Substitutions in a helical minibinder against a bacterial cytochrome c

The starting design is a 79-residue minibinder that lays its first and third helices against a bacterial cytochrome c. All structures here are computer models, and every binding outcome is a prediction drawn from them, with nothing measured.

Target sequence: MTRHVVTLALLLASPLAFAQDQGKALYTANCMACHGAKGDGNGPAAIALDPKPRSFSDAAFWEGKTNEDIKKVIKTGKPGTAMAPFPQLSDADVAALTTYLRTFEPKP

Starting binder sequence: MKKEYRAMMAIMMSIAGATFSKHNKRHGGPNPAAQELFDEMKELYNKYGGNEKVDENDEEIMEEFIDLFKKFIKILKKQ

The two are predicted to dock like this:
């Protein structure tokens, strides 16, 4: 008896689900204190900050914004504000984080 | 405590420390009520911020830390 059982433990971990989990974890670790769980700029540390953190729930923020624009801010920060650069984040980390930030973009 | 929560606590602790240092220089020393809150935050951070074991109470501990932080900043702003 020939068995052609490929034990297809096709635990096809979805690449999208894995990337979303990494982006969410990076956001919680690096961004949530200021930008909030809802991405609304009202994180628990926001009361200590001037200017107020950016709201990713604001549709106007996203107008004309490319992912490269978002990645640049993450890597370089905004001089003169509390938005510090994150040079320790790899390009893959920054990409995953940017994808997660896009989930806050309002849908029409 | 989850890795991402430990990182979040570290960021908030850094913000609190920088704010307190600037405020203390401006006012010639620490406000005692602000110092007490800062010490409580530091105690939570020292106890849980370096602990890699995931605990079912991580959310509650984080909520307590956030509450202390907000009270601390409010006192500093009143001065």

On the binder's first helix, E4 rests against target A25, T28 and A29, while Y5 meets T28, A7 meets A29 and I11 meets N30. Binder M8 and M12 both reach target A33 and P44, with M8 also touching M32. From the third helix, I66, F69, K70 and I73 cover target P44, A45, I47 and A48, and K77 hydrogen-bonds to the backbone of target I47. Each mutant is built on and compared with the working design, the best so far.

In this binder, E4K, M12F and I66K are predicted to reduce binding sharply, and the model finds no reliable placement on the target. The substitutions reverse a charge beside target A25, T28 and A29, put a rigid ring by A33 and P44, and bring a charge to a nonpolar contact with P44. Any of these could be responsible.

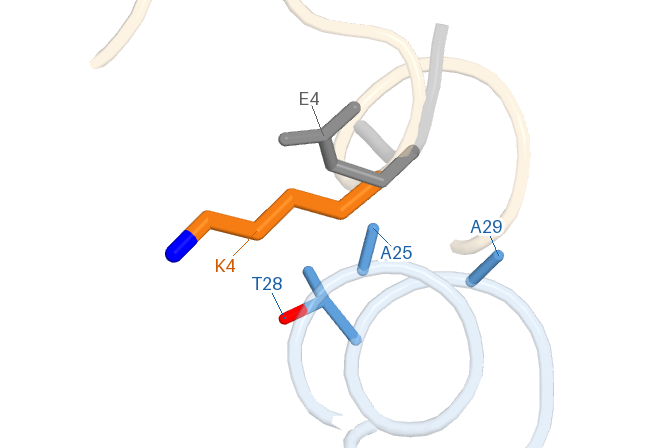
E4K by target A25, T28 and A29, overlaid on the earlier pose, with the old side chain gray, the new one orange and target residues blue. Here and below, any dashes link polar atoms that lie close in one sampled model; the text counts only contacts that most of the models share.

The K70Q mutant is predicted to be beneficial. The lysine lay against target P44 and I47, whereas the glutamine keeps the I47 contact and hydrogen-bonds to the backbone of P44. A neutral amide that pairs with the backbone probably suits this nonpolar loop better than a charged tip. This becomes the working design.

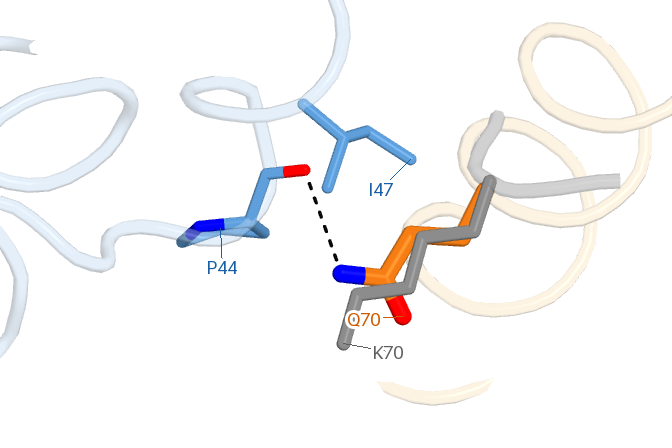
K70Q with target P44 and I47.

Introduced together, I11K, I15Y and K77R give a severely compromised predicted affinity, with no dependable pose. Binder I11 had packed against target N30, I15 had grazed C34, A45 and A48, and K77 had bonded to the I47 backbone. Arginine could in principle keep that bond, so the new charge at 11 and the ring at 15 are likelier suspects, though neither is isolated.

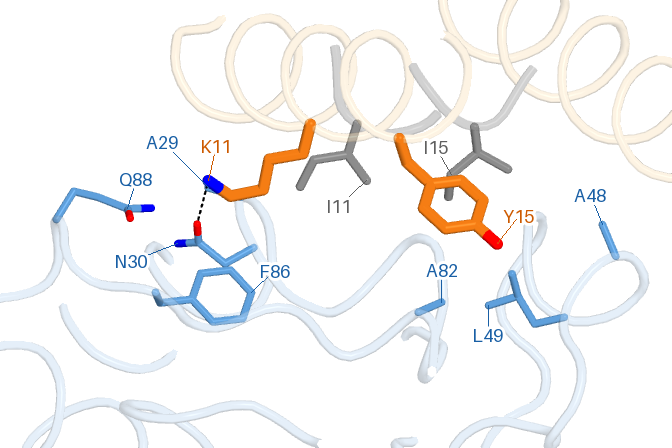
I11K and I15Y among target residues including A29, N30, A48 and L49.

E4D, I66L, F69K and I73L, all within the binding region, strongly disfavor binding in the model, which cannot settle on a complex. F69K is the most drastic, replacing a ring that covers target P44, A45 and A48 with a charged chain. The others shorten the side chain by target A25, T28 and A29 and reshape the contacts with P44, I47 and A48, so they may contribute.

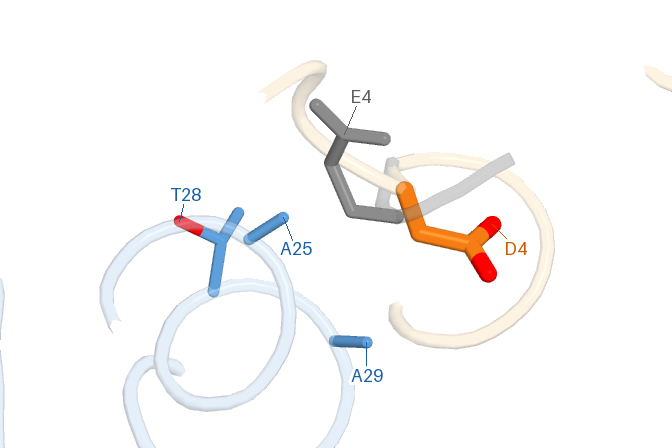
E4D by target A25, T28 and A29, overlaid on the earlier pose.

E4I, M12K and K77M are computed to hurt binding badly, leaving the binder's position uncertain. Methionine at 77 has no side-chain donor for the target's I47 backbone, and lysine at 12 brings a charge to nonpolar A33 and P44. Isoleucine at 4 adds branching next to the target helix. Their separate costs are unknown.

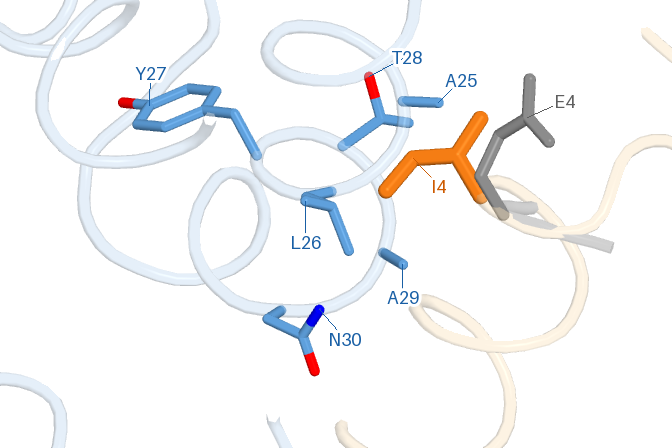
E4I beside the target stretch from A25 to N30, overlaid on the earlier pose.

For M8W, I66R, F69W and Q70M, the prediction is a large impairment, and no convincing complex forms. All four binder positions had touched target P44. Two tryptophans and an arginine may overcrowd that area, while methionine at 70 gives up the glutamine's ability to bond to the backbone.

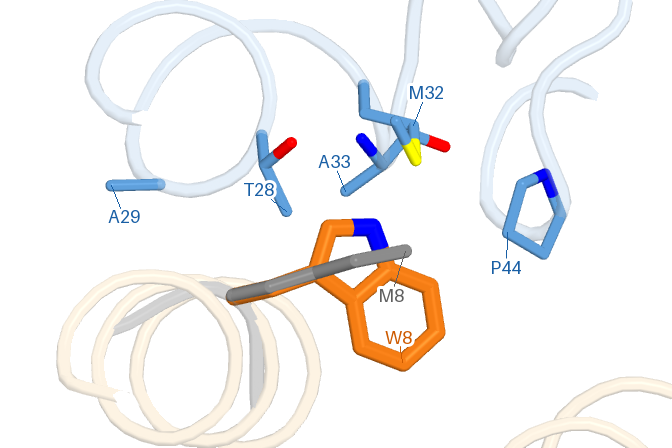
M8W by target T28, A29, M32, A33 and P44, overlaid on the earlier pose.

In this binder, A7F, I15N and F69Y greatly reduce expected binding, and the pose becomes unreliable. Binder A7 sat against target A29, where a phenyl ring may not fit. The other two substitutions bring polar groups toward target A45 and A48, whose methyl side chains offer no hydrogen-bond partner.

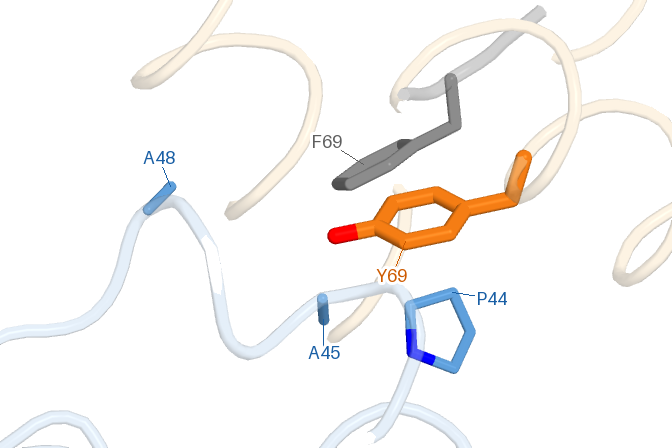
F69Y with target P44, A45 and A48.

The mutant carrying E4L, I66V, Q70S and K77R is predicted to be highly detrimental, with no trustworthy docking. Valine and serine shorten two side chains that met target P44, and serine may fall short of its backbone. Leucine removes the charge beside target A25, T28 and A29, and arginine alters the donor to I47. Individually modest changes may add up here.

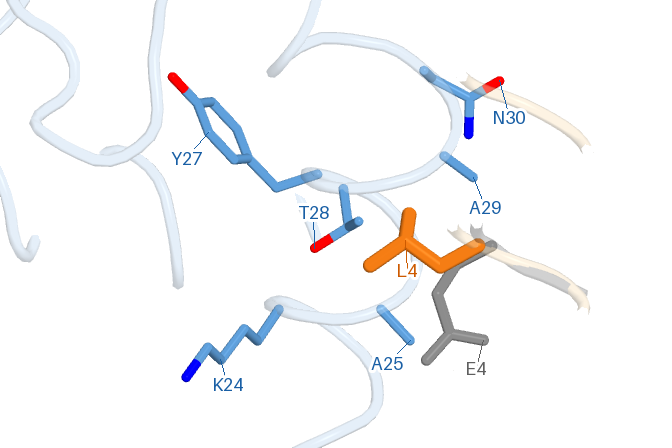
E4L by target residues including A25, T28 and A29, overlaid on the earlier pose.

With I15P, I66F and Q70Y introduced, the computed affinity is heavily compromised and the binder has no clear placement. Although I15 only brushed target C34, A45 and A48, proline there removes a backbone hydrogen-bond donor and could bend the first helix. The two aromatic rings also add bulk beside target P44, one displacing the amide that bonded to it.

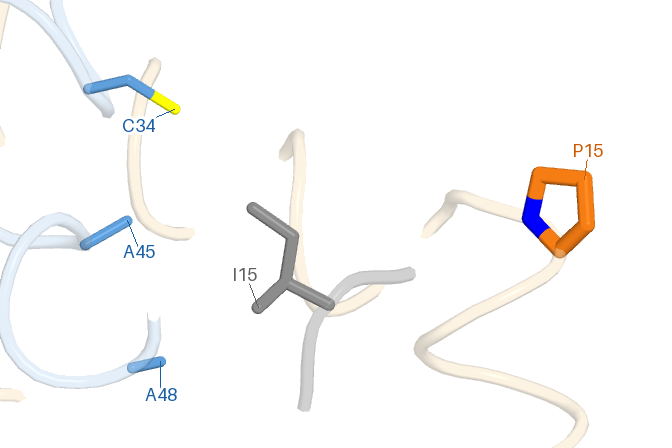
I15P by target C34, A45 and A48, overlaid on the earlier pose.

At the interface, E4V, M8Y and F69V are predicted to disfavor binding strongly, again without a credible pose. Tyrosine replaces a flexible chain fitted among target M32, A33 and P44. The valines shorten the reach toward target A25, T28 and A29 at one end and P44, A45 and A48 at the other. Crowding and lost packing are both plausible.

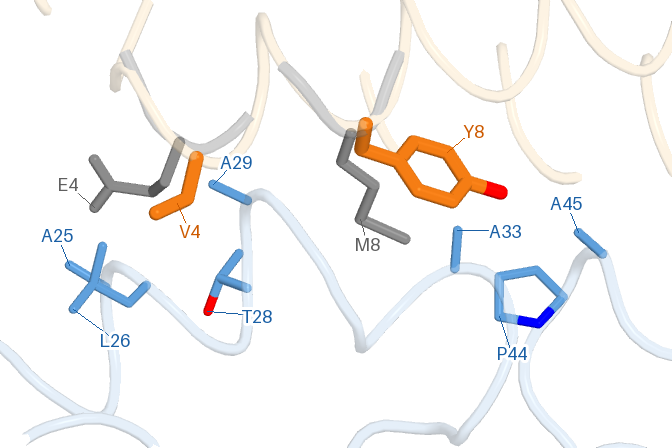
M8Y and E4V by target residues including A25, T28, A29, A33 and P44, overlaid on the earlier pose.

A7G neither helps nor hurts predicted binding. Without the methyl group, position 7 only skims target A29, while binder I15 gains packing against target L49. Either the methyl contributes little or the new contact offsets its loss. The working design keeps its alanine for now.

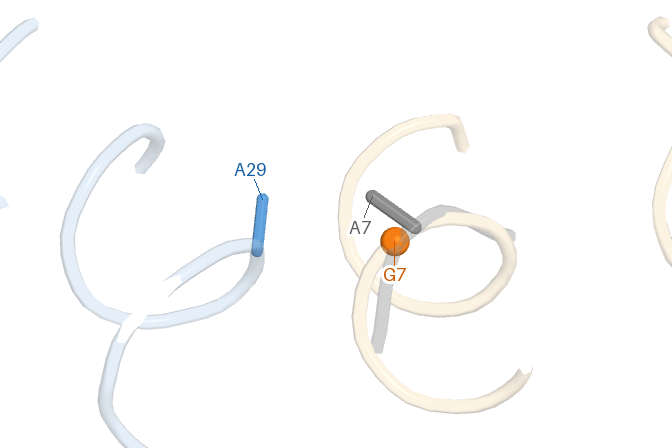
A7G with target A29.

For E4D alone, the model points to a probable impairment. Glutamate lay along target A25, T28 and A29, but aspartate just grazes A29, and binder Y5 loses its contact with T28. The charge is unchanged, which suggests that glutamate's extra length matters for packing along this helix.

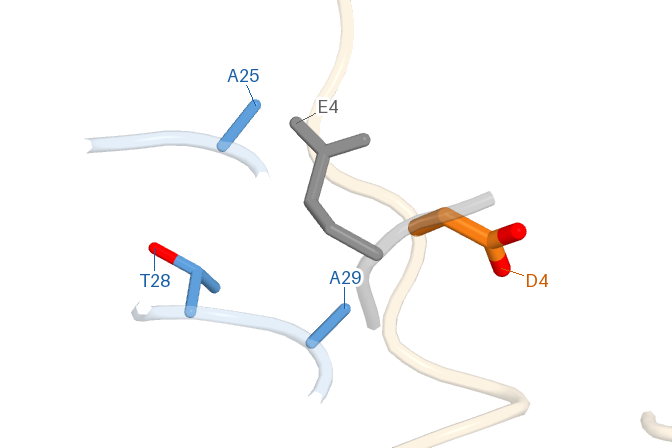
E4D with target A25, T28 and A29.

In this binder, A7G, H23S, Y48R and K71E boost predicted binding. Glycine again loosens the direct contact with target A29, but binder M8 now makes a backbone-to-backbone hydrogen bond with that residue, perhaps because the helices can approach more closely. Binder positions 23, 48 and 71 have no lasting target contact before or after. Since A7G alone was neutral, the gain seems to need at least one of them, in a way the contacts do not explain. All four enter the working design.

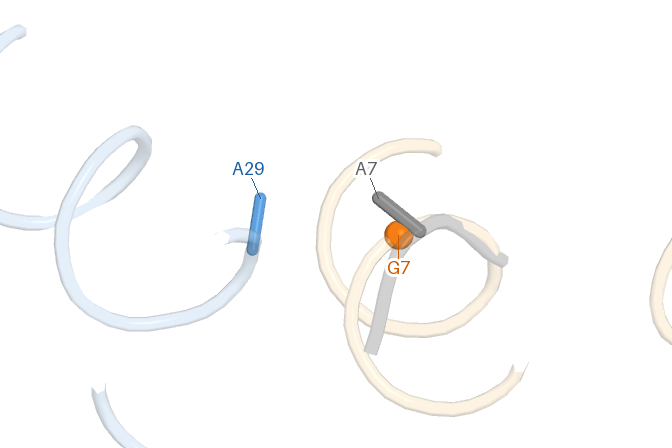
A7G, the interface substitution in this mutant, with target A29.

The combination of M8V, I15F, T19W and F69M is computed to be very detrimental, and no well-defined complex emerges. Binder I15 and T19 had only light contact with the target around A48, so large rings there may collide with it. Meanwhile, valine shortens the side chain that reached target M32, A33 and P44, and methionine removes the ring over A45 and A48.

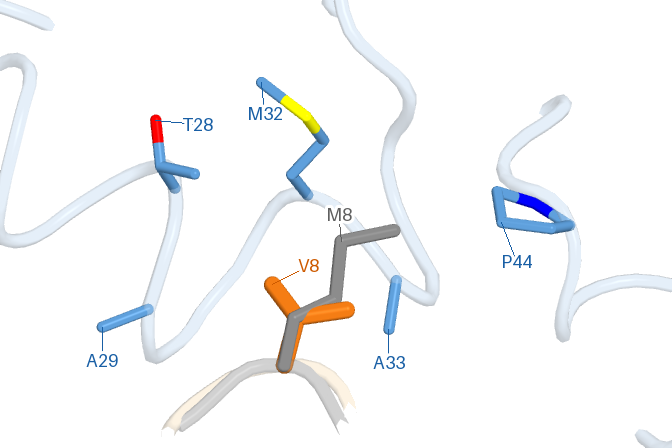
M8V by target T28, A29, M32, A33 and P44, overlaid on the earlier pose.

Introduced into the binder, K2S, T19Q and K47E leave the predicted affinity roughly conserved. Glutamine at 19 turns a faint contact with target A48 into a hydrogen bond to its backbone, while binder Y5 loses its packing on T28. Binder positions 2 and 47 make no steady contact. An added hydrogen bond evidently need not bring a net gain, and none of the three is adopted at this point.

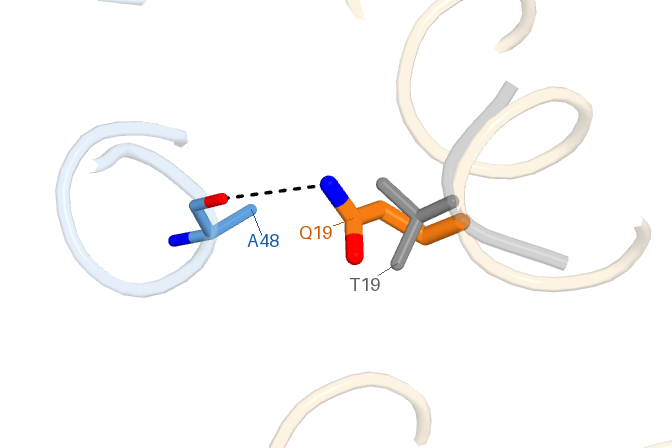
T19Q with target A48.

Y5L, K47E and G50L together favor binding in the model. Leucine at 5 gives up the tyrosine's contact with target T28, and binder positions 47 and 50, on the second helix, still have no stable contact with the target. The contacts therefore do not account for the gain. Replacing a helical glycine with leucine may steady the fold, but no mutant isolates this. The working design takes all three.

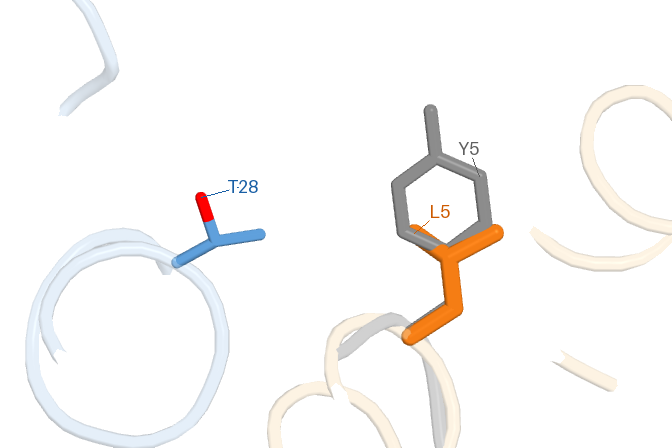
Y5L with target T28.

M8V on its own is predicted neither to help nor to hurt binding. Methionine touched target M32, A33 and P44 and made the backbone bond to A29, whereas valine packs against T28 and M32. Binder I11 picks up target A33 as binder M12 loses it. This repacking seems to compensate, and suggests that valine alone does not explain the earlier collapse of the mutant containing it. Methionine stays.

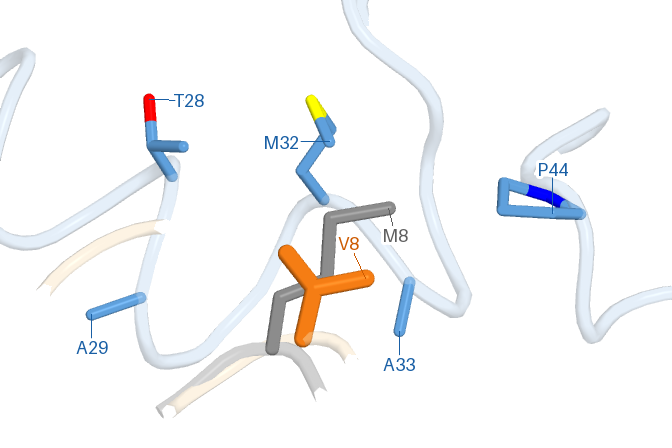
M8V with target T28, A29, M32, A33 and P44.

For the reversions E47K, L50G and Q70K, the computed result is a probable impairment. Lysine at 70 still lies against target P44 and I47 but lacks the backbone hydrogen bond, and binder M12 loses its contact with target A45. This agrees with the earlier gain from K70Q alone, although the two second-helix reversions, which have no steady target contact, may share the cost.

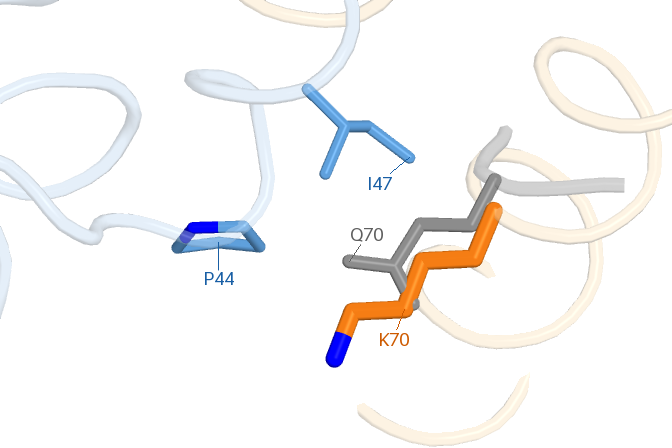
Q70K with target P44 and I47.

The best design overall carries Y5L, A7G, H23S, K47E, Y48R, G50L, K70Q and K71E. It is predicted to bind far better than the starting design, and its interface is modelled with confidence.

Final binder sequence: MKKELRGMMAIMMSIAGATFSKSNKRHGGPNPAAQELFDEMKELYNERGLNEKVDENDEEIMEEFIDLFQEFIKILKKQ

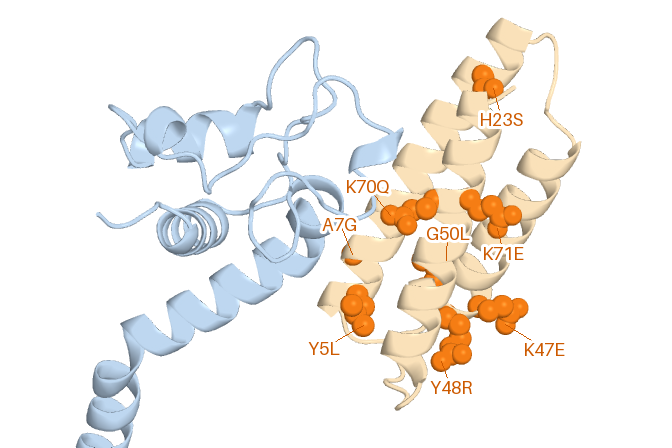
The final complex, with the target pale blue, the binder pale orange and the side chains that differ from the start as orange spheres.

For this target, the predictions favor close, largely nonpolar packing, with hydrogen bonds made to the target's backbone. The best-supported choices, each tested alone, are glutamine over lysine at binder position 70, bonding to target P44 and packing on I47, and glutamate over the shorter aspartate at position 4, lying along target A25 and T28.

On the first helix, the favored design keeps position 7 small, as glycine or alanine, and uses methionine at 8 to cover target M32, A33 and P44, with valine tolerated. Aliphatic side chains follow, with I11 on target N30, M12 on A33, P44 and A45, and I15 on L49. On the third helix, I66, F69 and I73 provide nonpolar cover for target P44, A45, I47 and A48, and K77 donates a hydrogen bond to the I47 backbone. Positions away from the interface also appear to matter, for reasons that remain unresolved.

The predictions argue against new charges at binder positions 11, 12, 66 and 69, new aromatic bulk at 7, 8, 12, 15, 19, 66 or 70, and proline within the first helix. These cautions come from combined substitutions and are not individually established. Every mutant that changed three or more target-facing positions at once lost its modelled pose, so the results favor altering this interface one contact at a time.